The target is FliH, a flagellar assembly protein from Geobacillus, and the sequence used here may be just one domain of it. Its site is almost entirely helical, with hydrophobic stretches bordered by polar and charged side chains. The binder is a 72-residue minibinder that lays two helices against this surface.

Target sequence: MSEHRALIEQARRLAERANTEFYARIESTAEAMLEVALKAAERILGAALEGDRNAFLPLVHQALQEVRQQTEVAVYVHPHGYEIVAEQKELLKSVFPHRVDLFIYPDDALPEYGCVVETPFGRIEAGVDVQLERLREALYRRLKEGAFSELAGAS

Starting binder sequence: MSKKEVFRELKEFIAELIERVDKYAESIEEMLENPNTPETLKKSLRSILKAAKNLKKVLKFIYKEAEILENS

Co-folded model of the target and the binder:
Amino acid sequence: MSEHRALIEQARRLAERANTEFYARIESTAEAMLEVALKAAERILGAALEGDRNAFLPLVHQALQEVRQQTEVAVYVHPHGYEIVAEQKELLKSVFPHRVDLFIYPDDALPEYGCVVETPFGRIEAGVDVQLERLREALYRRLKEGAFSELAGAS
Amino acid sequence: MSKKEVFRELKEFIAELIERVDKYAESIEEMLENPNTPETLKKSLRSILKAAKNLKKVLKFIYKEAEILENS
């Protein structure tokens, strides 16, 4: 076997390892950036929620914007936020350009910062943490699938 | 997934976070503009709005970094 053939084969193996390490670094960088984004959201907005229960009100107000055309609306909130939301019921009615029958109920089956809005025509789940958590899980799953697919192909 | 696809998807996720923070901040601004909002509540809402705006700045920074890496 010639020394030229051995050197060419060694160069191929080195290039293959460099490619594998390059793609692994790309995926780990994306995961790190995702972690920083999620930690920033938790630290900044989560601190507001823990230190000031009034931070619950914009979550409910935002959800009601989605059903401004309705005349009958029920809002379900975790008991942790119920008193704050019920206290400001008249402020929340101001979202609607017309008279509205707005009902507010506590529901301890919801996540601590969860909110559900129901109308005769449908149901809207609102809450930054619930939807963001599902998007985070989906993105991590896609990133892990990419990494596993690449490793399975290499072996 | 290619490098471009990885950072494009991260960018799209961060854009969704920014949109949700924007909607949250818009709700605060509407409540601050409402004359029926109690003044003690307005003080709270201003502090919370500042936190939301700071979060948006961080998310925008991460979005731009992902965009650079997507196109590098």

All structures and binding effects described here are computed predictions, not experimental findings. Each step makes substitutions in the binder and is compared with the working design, the best so far. Substitutions are carried forward only when the result becomes the new working design.

Problem: What does p.Leu41Val/p.Leu69Tyr do to the starting design?

Solution: The pair is predicted to be tolerated, and the working design stays. On the binder's second helix, Leu41 packs against target Asn54, Leu57 and Gln88, whereas the shorter valine reaches only Asn54. Tyr69 keeps the leucine's contact with target Met33 and adds Thr29, while binder Pro38 picks up target Gln88. These gains may offset the loss.

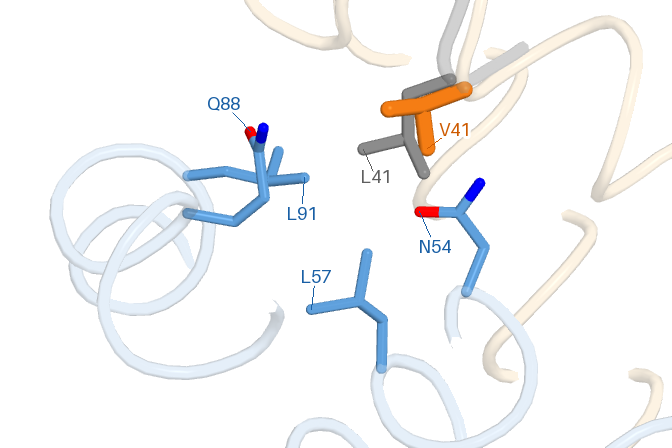
Binder p.Leu41Val near target Asn54, Leu57, Gln88 and Leu91, with the old side chain gray, the new one orange and target residues blue. These views use one predicted model apiece and draw its polar contacts as dashes; the description keeps to bonds found in a majority of the models.

Problem: How does p.Met1Ser/p.Glu65Asp fare?

Solution: The prediction is essentially unchanged. The binder's terminal Met1 only grazes target Arg142 and Leu143, and serine makes no lasting contact. Binder residue 65 merely brushes target Met33 as either acid, so there seems little to lose.

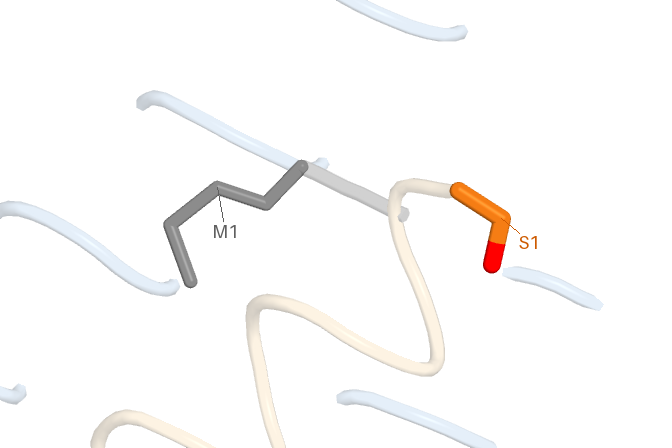
Binder p.Met1Ser, with the old binder laid onto the new pose and no target residue near enough to draw.

Problem: What happens with p.Phe7Val/p.Glu9Asp, both in the first helix?

Solution: It comes out level in the prediction. Valine gives up the packing of Phe7 on target Ile26, Thr29 and Ala30, but binder Lys3 gains target Tyr23 and binder Leu69 gains target Thr29, perhaps compensating. Asp9 retains the negative charge and the salt bridge to target Arg142.

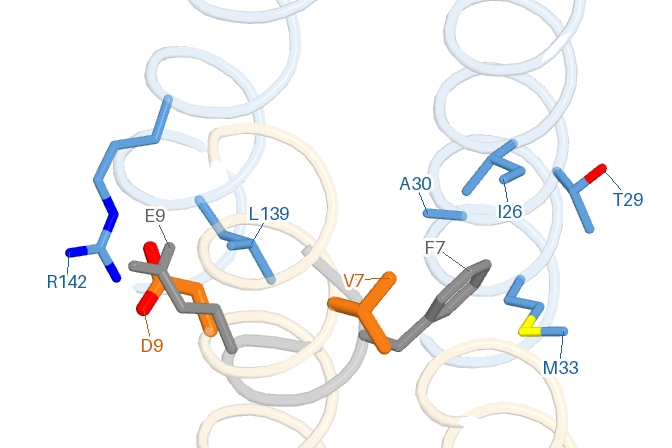
Binder p.Phe7Val/p.Glu9Asp with target Ile26, Thr29, Ala30, Met33, Leu139 and Arg142.

Problem: What is the effect of p.Arg20Gln/p.Thr37Ala?

Solution: These substitutions are predicted to be tolerated. In the first helix, Arg20 rests on target Leu132, while glutamine only skims target Gln62 and Gln131. In the binder's loop, Ala37 packs on target Leu91 as threonine does. Neither the charge nor the hydroxyl appears essential.

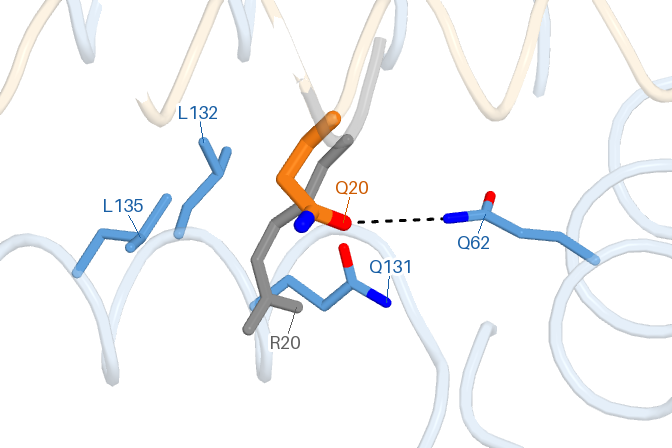
Binder p.Arg20Gln with target Gln62, Gln131, Leu132 and Leu135.

Problem: How does p.Glu16Val/p.Leu41Phe compare?

Solution: This variant is expected to be a much weaker binder and is dropped. Val16 largely loses the glutamate's packing on target Leu135. Phe41 retains the leucine's partners, but binder Met31 loses target Leu91 and binder Ile48 loses target Asn54, even as the binder's Met1 backbone gains a hydrogen bond to target Glu150. The bulky ring may displace its neighbors, although valine's poor helix propensity could also contribute.

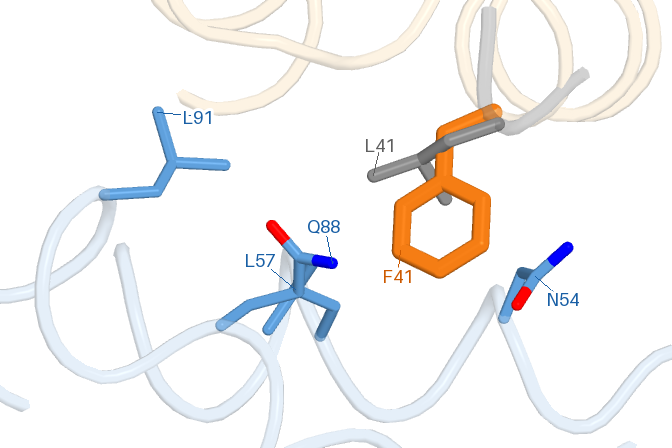
Binder p.Leu41Phe with target Asn54, Leu57, Gln88 and Leu91.

Problem: What follows from p.Arg20Gln/p.Ala51Ile?

Solution: Predicted binding stays about the same. This time Gln20 hydrogen-bonds to target Gln62. In the second helix, Ala51 hardly reaches target Ile44, while isoleucine packs on both Ile44 and Ala48. Elsewhere, binder Leu17 gains target Leu38, but binder Leu55 loses target Ala40 and binder Phe13 trades target Leu34 for Ala138. Packing seems redistributed more than improved.

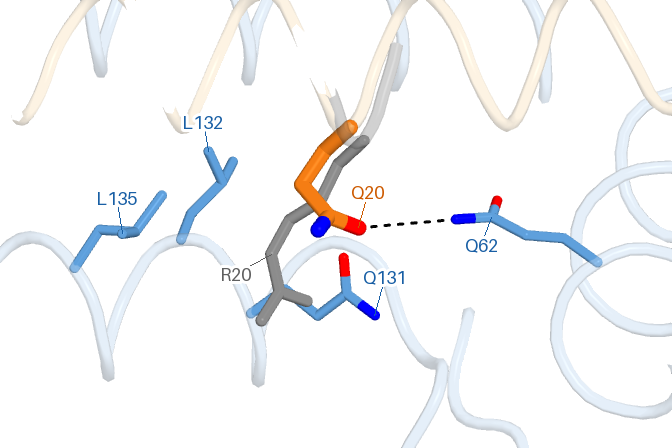
Binder p.Arg20Gln with target Gln62, Gln131, Leu132 and Leu135.

Problem: What about p.Glu16Met/p.Ala51Ile?

Solution: The combination is predicted to be tolerated. Ile51 again meets target Ile44 and Ala48. Binder Leu17 gains target Leu38 and Leu135, while binder Ile62 loses target Met33. Met16, like the earlier valine, scarcely touches target Leu135, so loosening that contact alone probably does not explain the earlier drop.

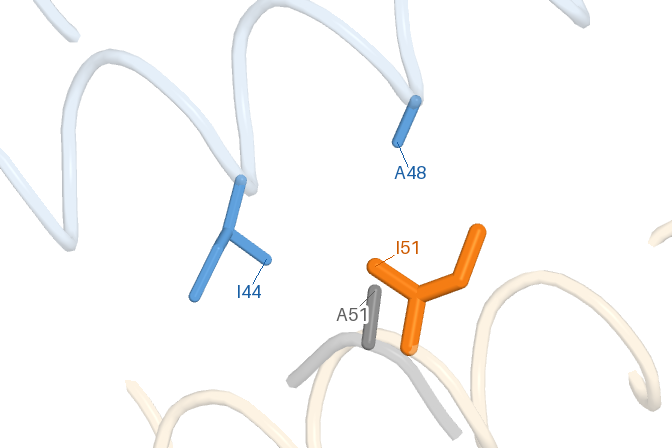
Binder p.Ala51Ile with target Ile44 and Ala48.

Problem: Where does p.Glu9Tyr/p.Val58Met leave the design?

Solution: It finishes neither ahead nor behind in the prediction. Tyr9 replaces the salt bridge to target Arg142 with a hydrogen bond, suggesting that an acid is optional here. In the second helix, Met58 packs on target Ala40 just as valine does, and its extra length finds no new partner.

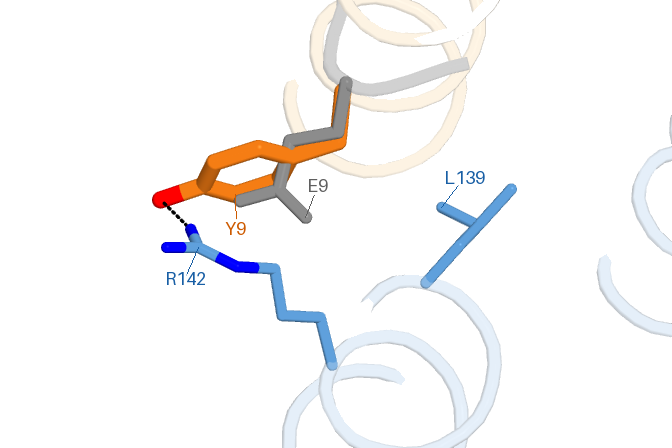
Binder p.Glu9Tyr with target Leu139 and Arg142.

Problem: What does p.Ser44Asp/p.Ile48Phe do in the second helix?

Solution: The pair is predicted to be damaging and is not kept. Ser44 hydrogen-bonds to target Asp52 and Asn54. Aspartate keeps the Asn54 bond but puts a negative charge beside Asp52. Phe48 adds target Ala48 and Asp52 to the isoleucine's partners, Asn54 and Ala55. Charge repulsion is a plausible cause, though crowding by the ring cannot be excluded.

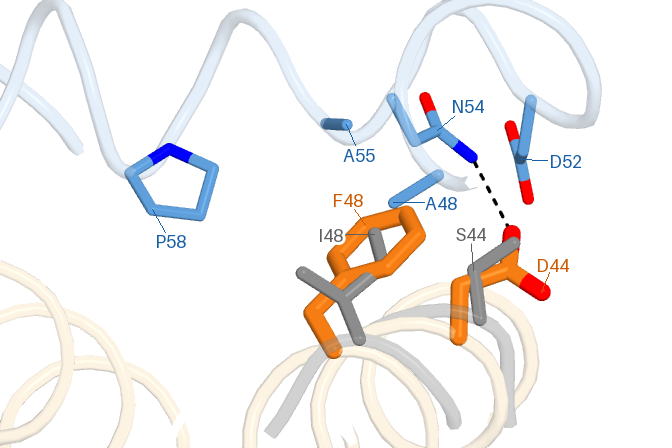
Binder p.Ser44Asp/p.Ile48Phe with target Ala48, Asp52, Asn54, Ala55 and Pro58.

Problem: How does p.Asn54His/p.Glu65Ala turn out?

Solution: No appreciable change in binding is predicted. The binder's Asn54 only brushes target Ile44, and histidine has no stable partner. Ala65 is as marginal against target Met33 as the glutamate. Both positions seem peripheral.

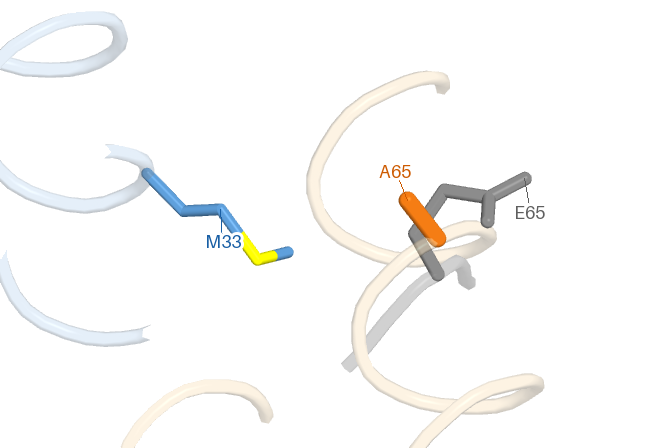
Binder p.Glu65Ala with target Met33.

Problem: What comes of p.Glu9Phe/p.Glu65Gly?

Solution: The pair is predicted to be advantageous and enters the working design. Phe9 packs against target Arg142 in place of the salt bridge, a pairing that suits arginine's flat, charged end and aliphatic stem. Gly65 still only skims target Met33. The binder's Met1 backbone gains a hydrogen bond to target Glu150, and binder Phe13 swaps target Leu34 for Ala138. The new ring may help, but tyrosine brings no gain in its own pairing, and neither substitution is tested alone.

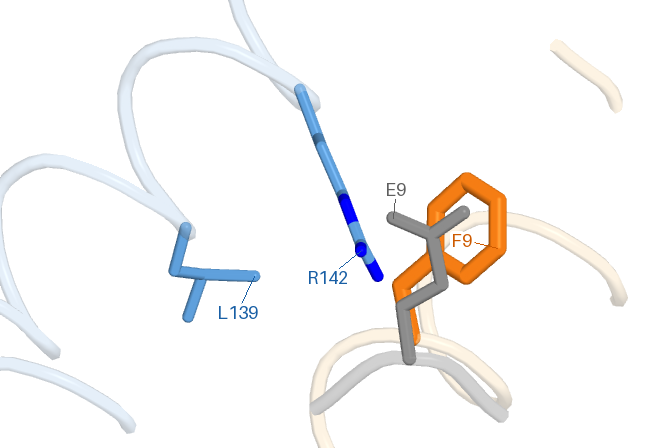
Binder p.Glu9Phe with target Leu139 and Arg142.

Problem: What is the effect of p.Leu17Ile/p.Ala66Val?

Solution: It comes out behind in the prediction and is set aside. Ile17 packs on target Leu135 as leucine does. Val66 presses on target Met33, which alanine only grazes, while binder Leu69 loses that same partner. The contacts explain little, but both new residues are beta-branched and may sit less comfortably in helices.

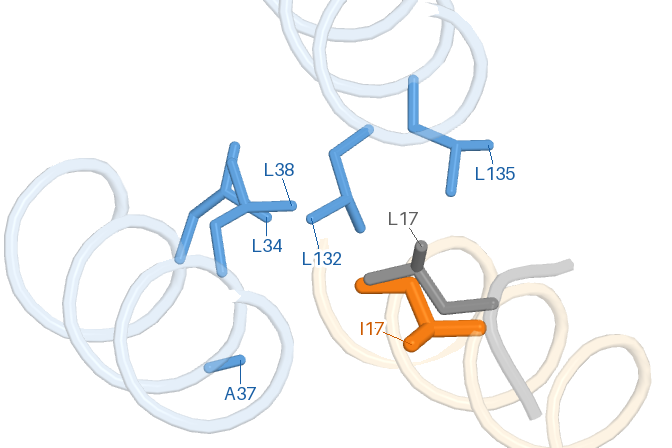
Binder p.Leu17Ile with target Leu34, Ala37, Leu38, Leu132 and Leu135.

Problem: How does p.Phe7Tyr/p.Leu41Pro fare?

Solution: A much weaker binder is expected, so the working design stands. Tyr7 keeps target Ile26 and Ala30 but loses Thr29. Pro41 retains only glancing contact with target Asn54, Leu57 and Gln88. Since valine is tolerated at both positions despite lost packing, proline's disruption of helical backbone hydrogen bonding is a likely, though unproven, cause.

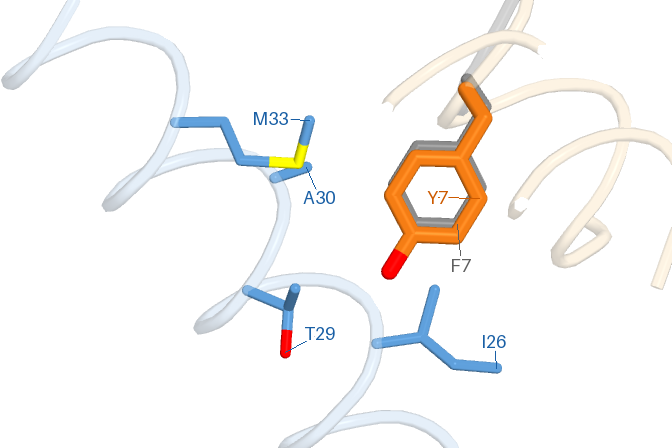
Binder p.Phe7Tyr with target Ile26, Thr29, Ala30 and Met33.

Problem: What happens with p.Phe13Leu/p.Glu67Asp?

Solution: This variant is expected to be a stronger binder and becomes the working design. Phe13 packs on target Leu135, Ala138 and Leu139, while leucine keeps only Leu139. However, binder Phe9 now reaches target Ala138, and binder Met1 settles on target Arg142. Binder residue 67 has no steady target contact before or after. A smaller residue 13 may let its neighbors fit better, although the two effects are not separated.

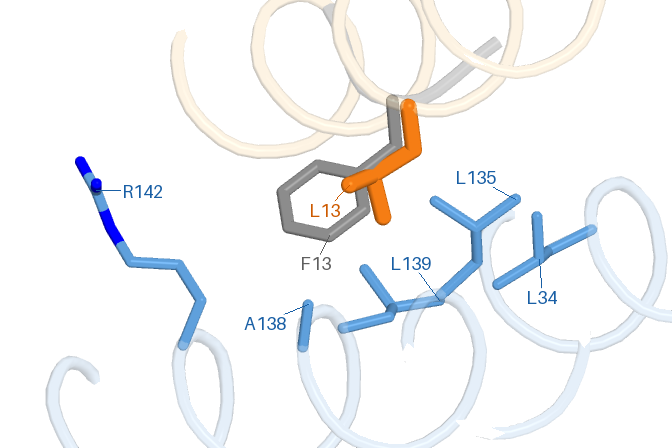
Binder p.Phe13Leu with target Leu34, Leu135, Ala138, Leu139 and Arg142.

Problem: How does p.Leu10Met/p.Leu55Ile compare?

Solution: The pair is predicted to be severely damaging and is discarded. Met10 preserves the leucine's contacts with target Ala30, Met33 and Leu34. Leu55 lies across target Ala40, Ala41, Ile44 and Leu45, but isoleucine keeps only Ala41 and Ile44. Binder Leu45 also loses target Pro58. This hydrophobic patch may need leucine's shape, though methionine could share the blame.

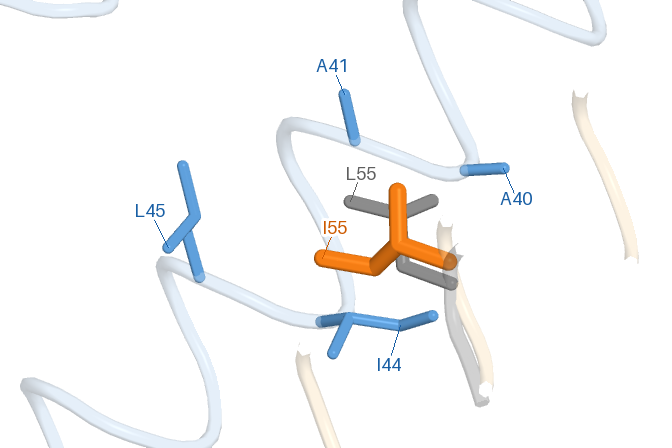
Binder p.Leu55Ile with target Ala40, Ala41, Ile44 and Leu45.

Problem: What follows from p.Phe7Gly/p.Leu45Ile?

Solution: It falls far behind in the prediction and is not adopted. Gly7 abandons target Ile26, Thr29 and Ala30, and Ile45 loosens the leucine's hold on target Pro58. Binder Ser27, Met31 and Ile48 lose packing on target Pro58, Leu91 and Asn54, respectively. Because valine at position 7 sheds the same contacts as glycine without penalty, glycine's flexibility or the disturbance around Pro58 seems the likelier explanation.

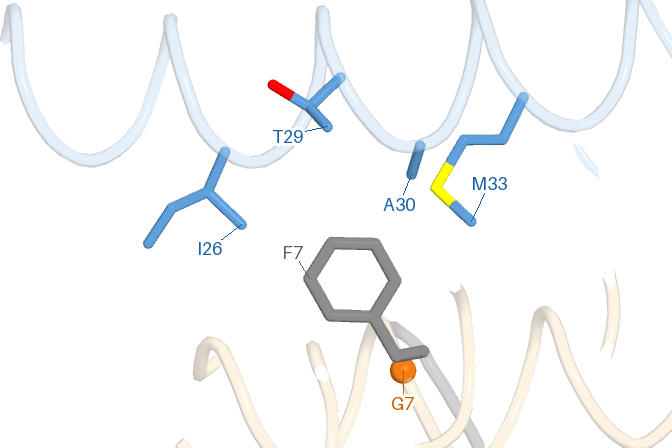
Binder p.Phe7Gly with target Ile26, Thr29, Ala30 and Met33.

Problem: What does p.Ser27Arg/p.Ser47Arg do?

Solution: This variant is expected to be a weaker binder and is not kept. Ser27 nestles against target Pro58, His61 and Gln62, hydrogen-bonding to His61 and the Gln62 backbone. Arginine extends to target Gln65 and bonds to Gln62 but loses the His61 bond. Binder Glu30 loses target His61 and Gln65, and binder Met31 loses target Leu91. Arg47 forms a salt bridge to target Asp52 where serine has no partner, but crowding at position 27 may outweigh it.

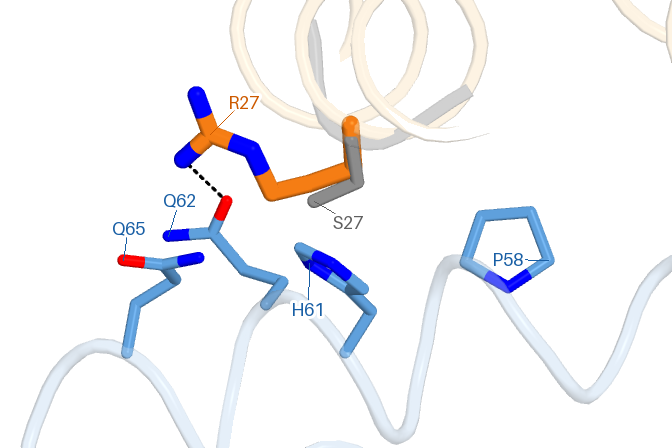
Binder p.Ser27Arg with target Pro58, His61, Gln62 and Gln65.

The best design overall carries p.Glu9Phe/p.Phe13Leu/p.Glu65Gly/p.Glu67Asp. It comes out far ahead of the start in the prediction, with a confidently modelled interface.

Final binder sequence: MSKKEVFRFLKELIAELIERVDKYAESIEEMLENPNTPETLKKSLRSILKAAKNLKKVLKFIYKGADILENS

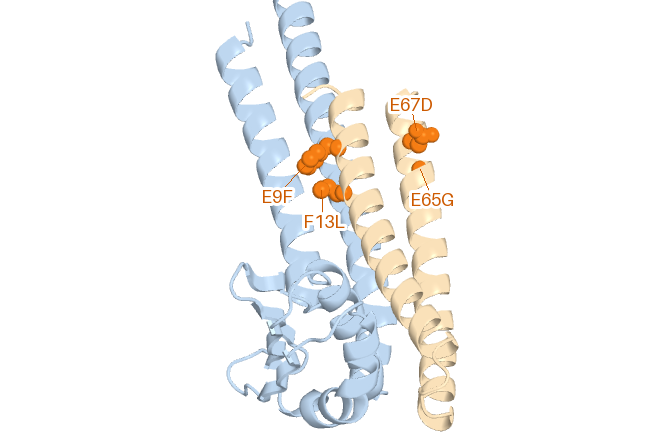
The final complex, with the target pale blue, the binder pale orange and side chains that differ from the start as orange spheres.

For this target, the predictions favor well-fitting hydrophobic side chains along both binder helices, with the caution that every substitution is judged in a pair. Binder Leu10, Leu55, Leu59 and Ile62 cover the target stretch from Ala30 to Leu45. Binder Phe9, Leu13 and Leu17 suit the surface formed by target Leu135, Ala138, Leu139 and Arg142, where an aromatic ring can stand in for a salt bridge. Around target Asn54 to Pro58, binder Tyr24, Met31, Leu41, Leu45 and Ile48 supply the packing.

Small hydrogen-bonding residues are favored at binder positions 27 and 44, facing target His61 and Asp52, while binder positions 20, 37, 51, 54, 58 and 65 accept the changes tried. The predictions argue against an acid beside target Asp52, bulk at binder position 27, phenylalanine or proline at 41, glycine at 7, and isoleucine in place of the binder's leucines at 17, 45 and 55.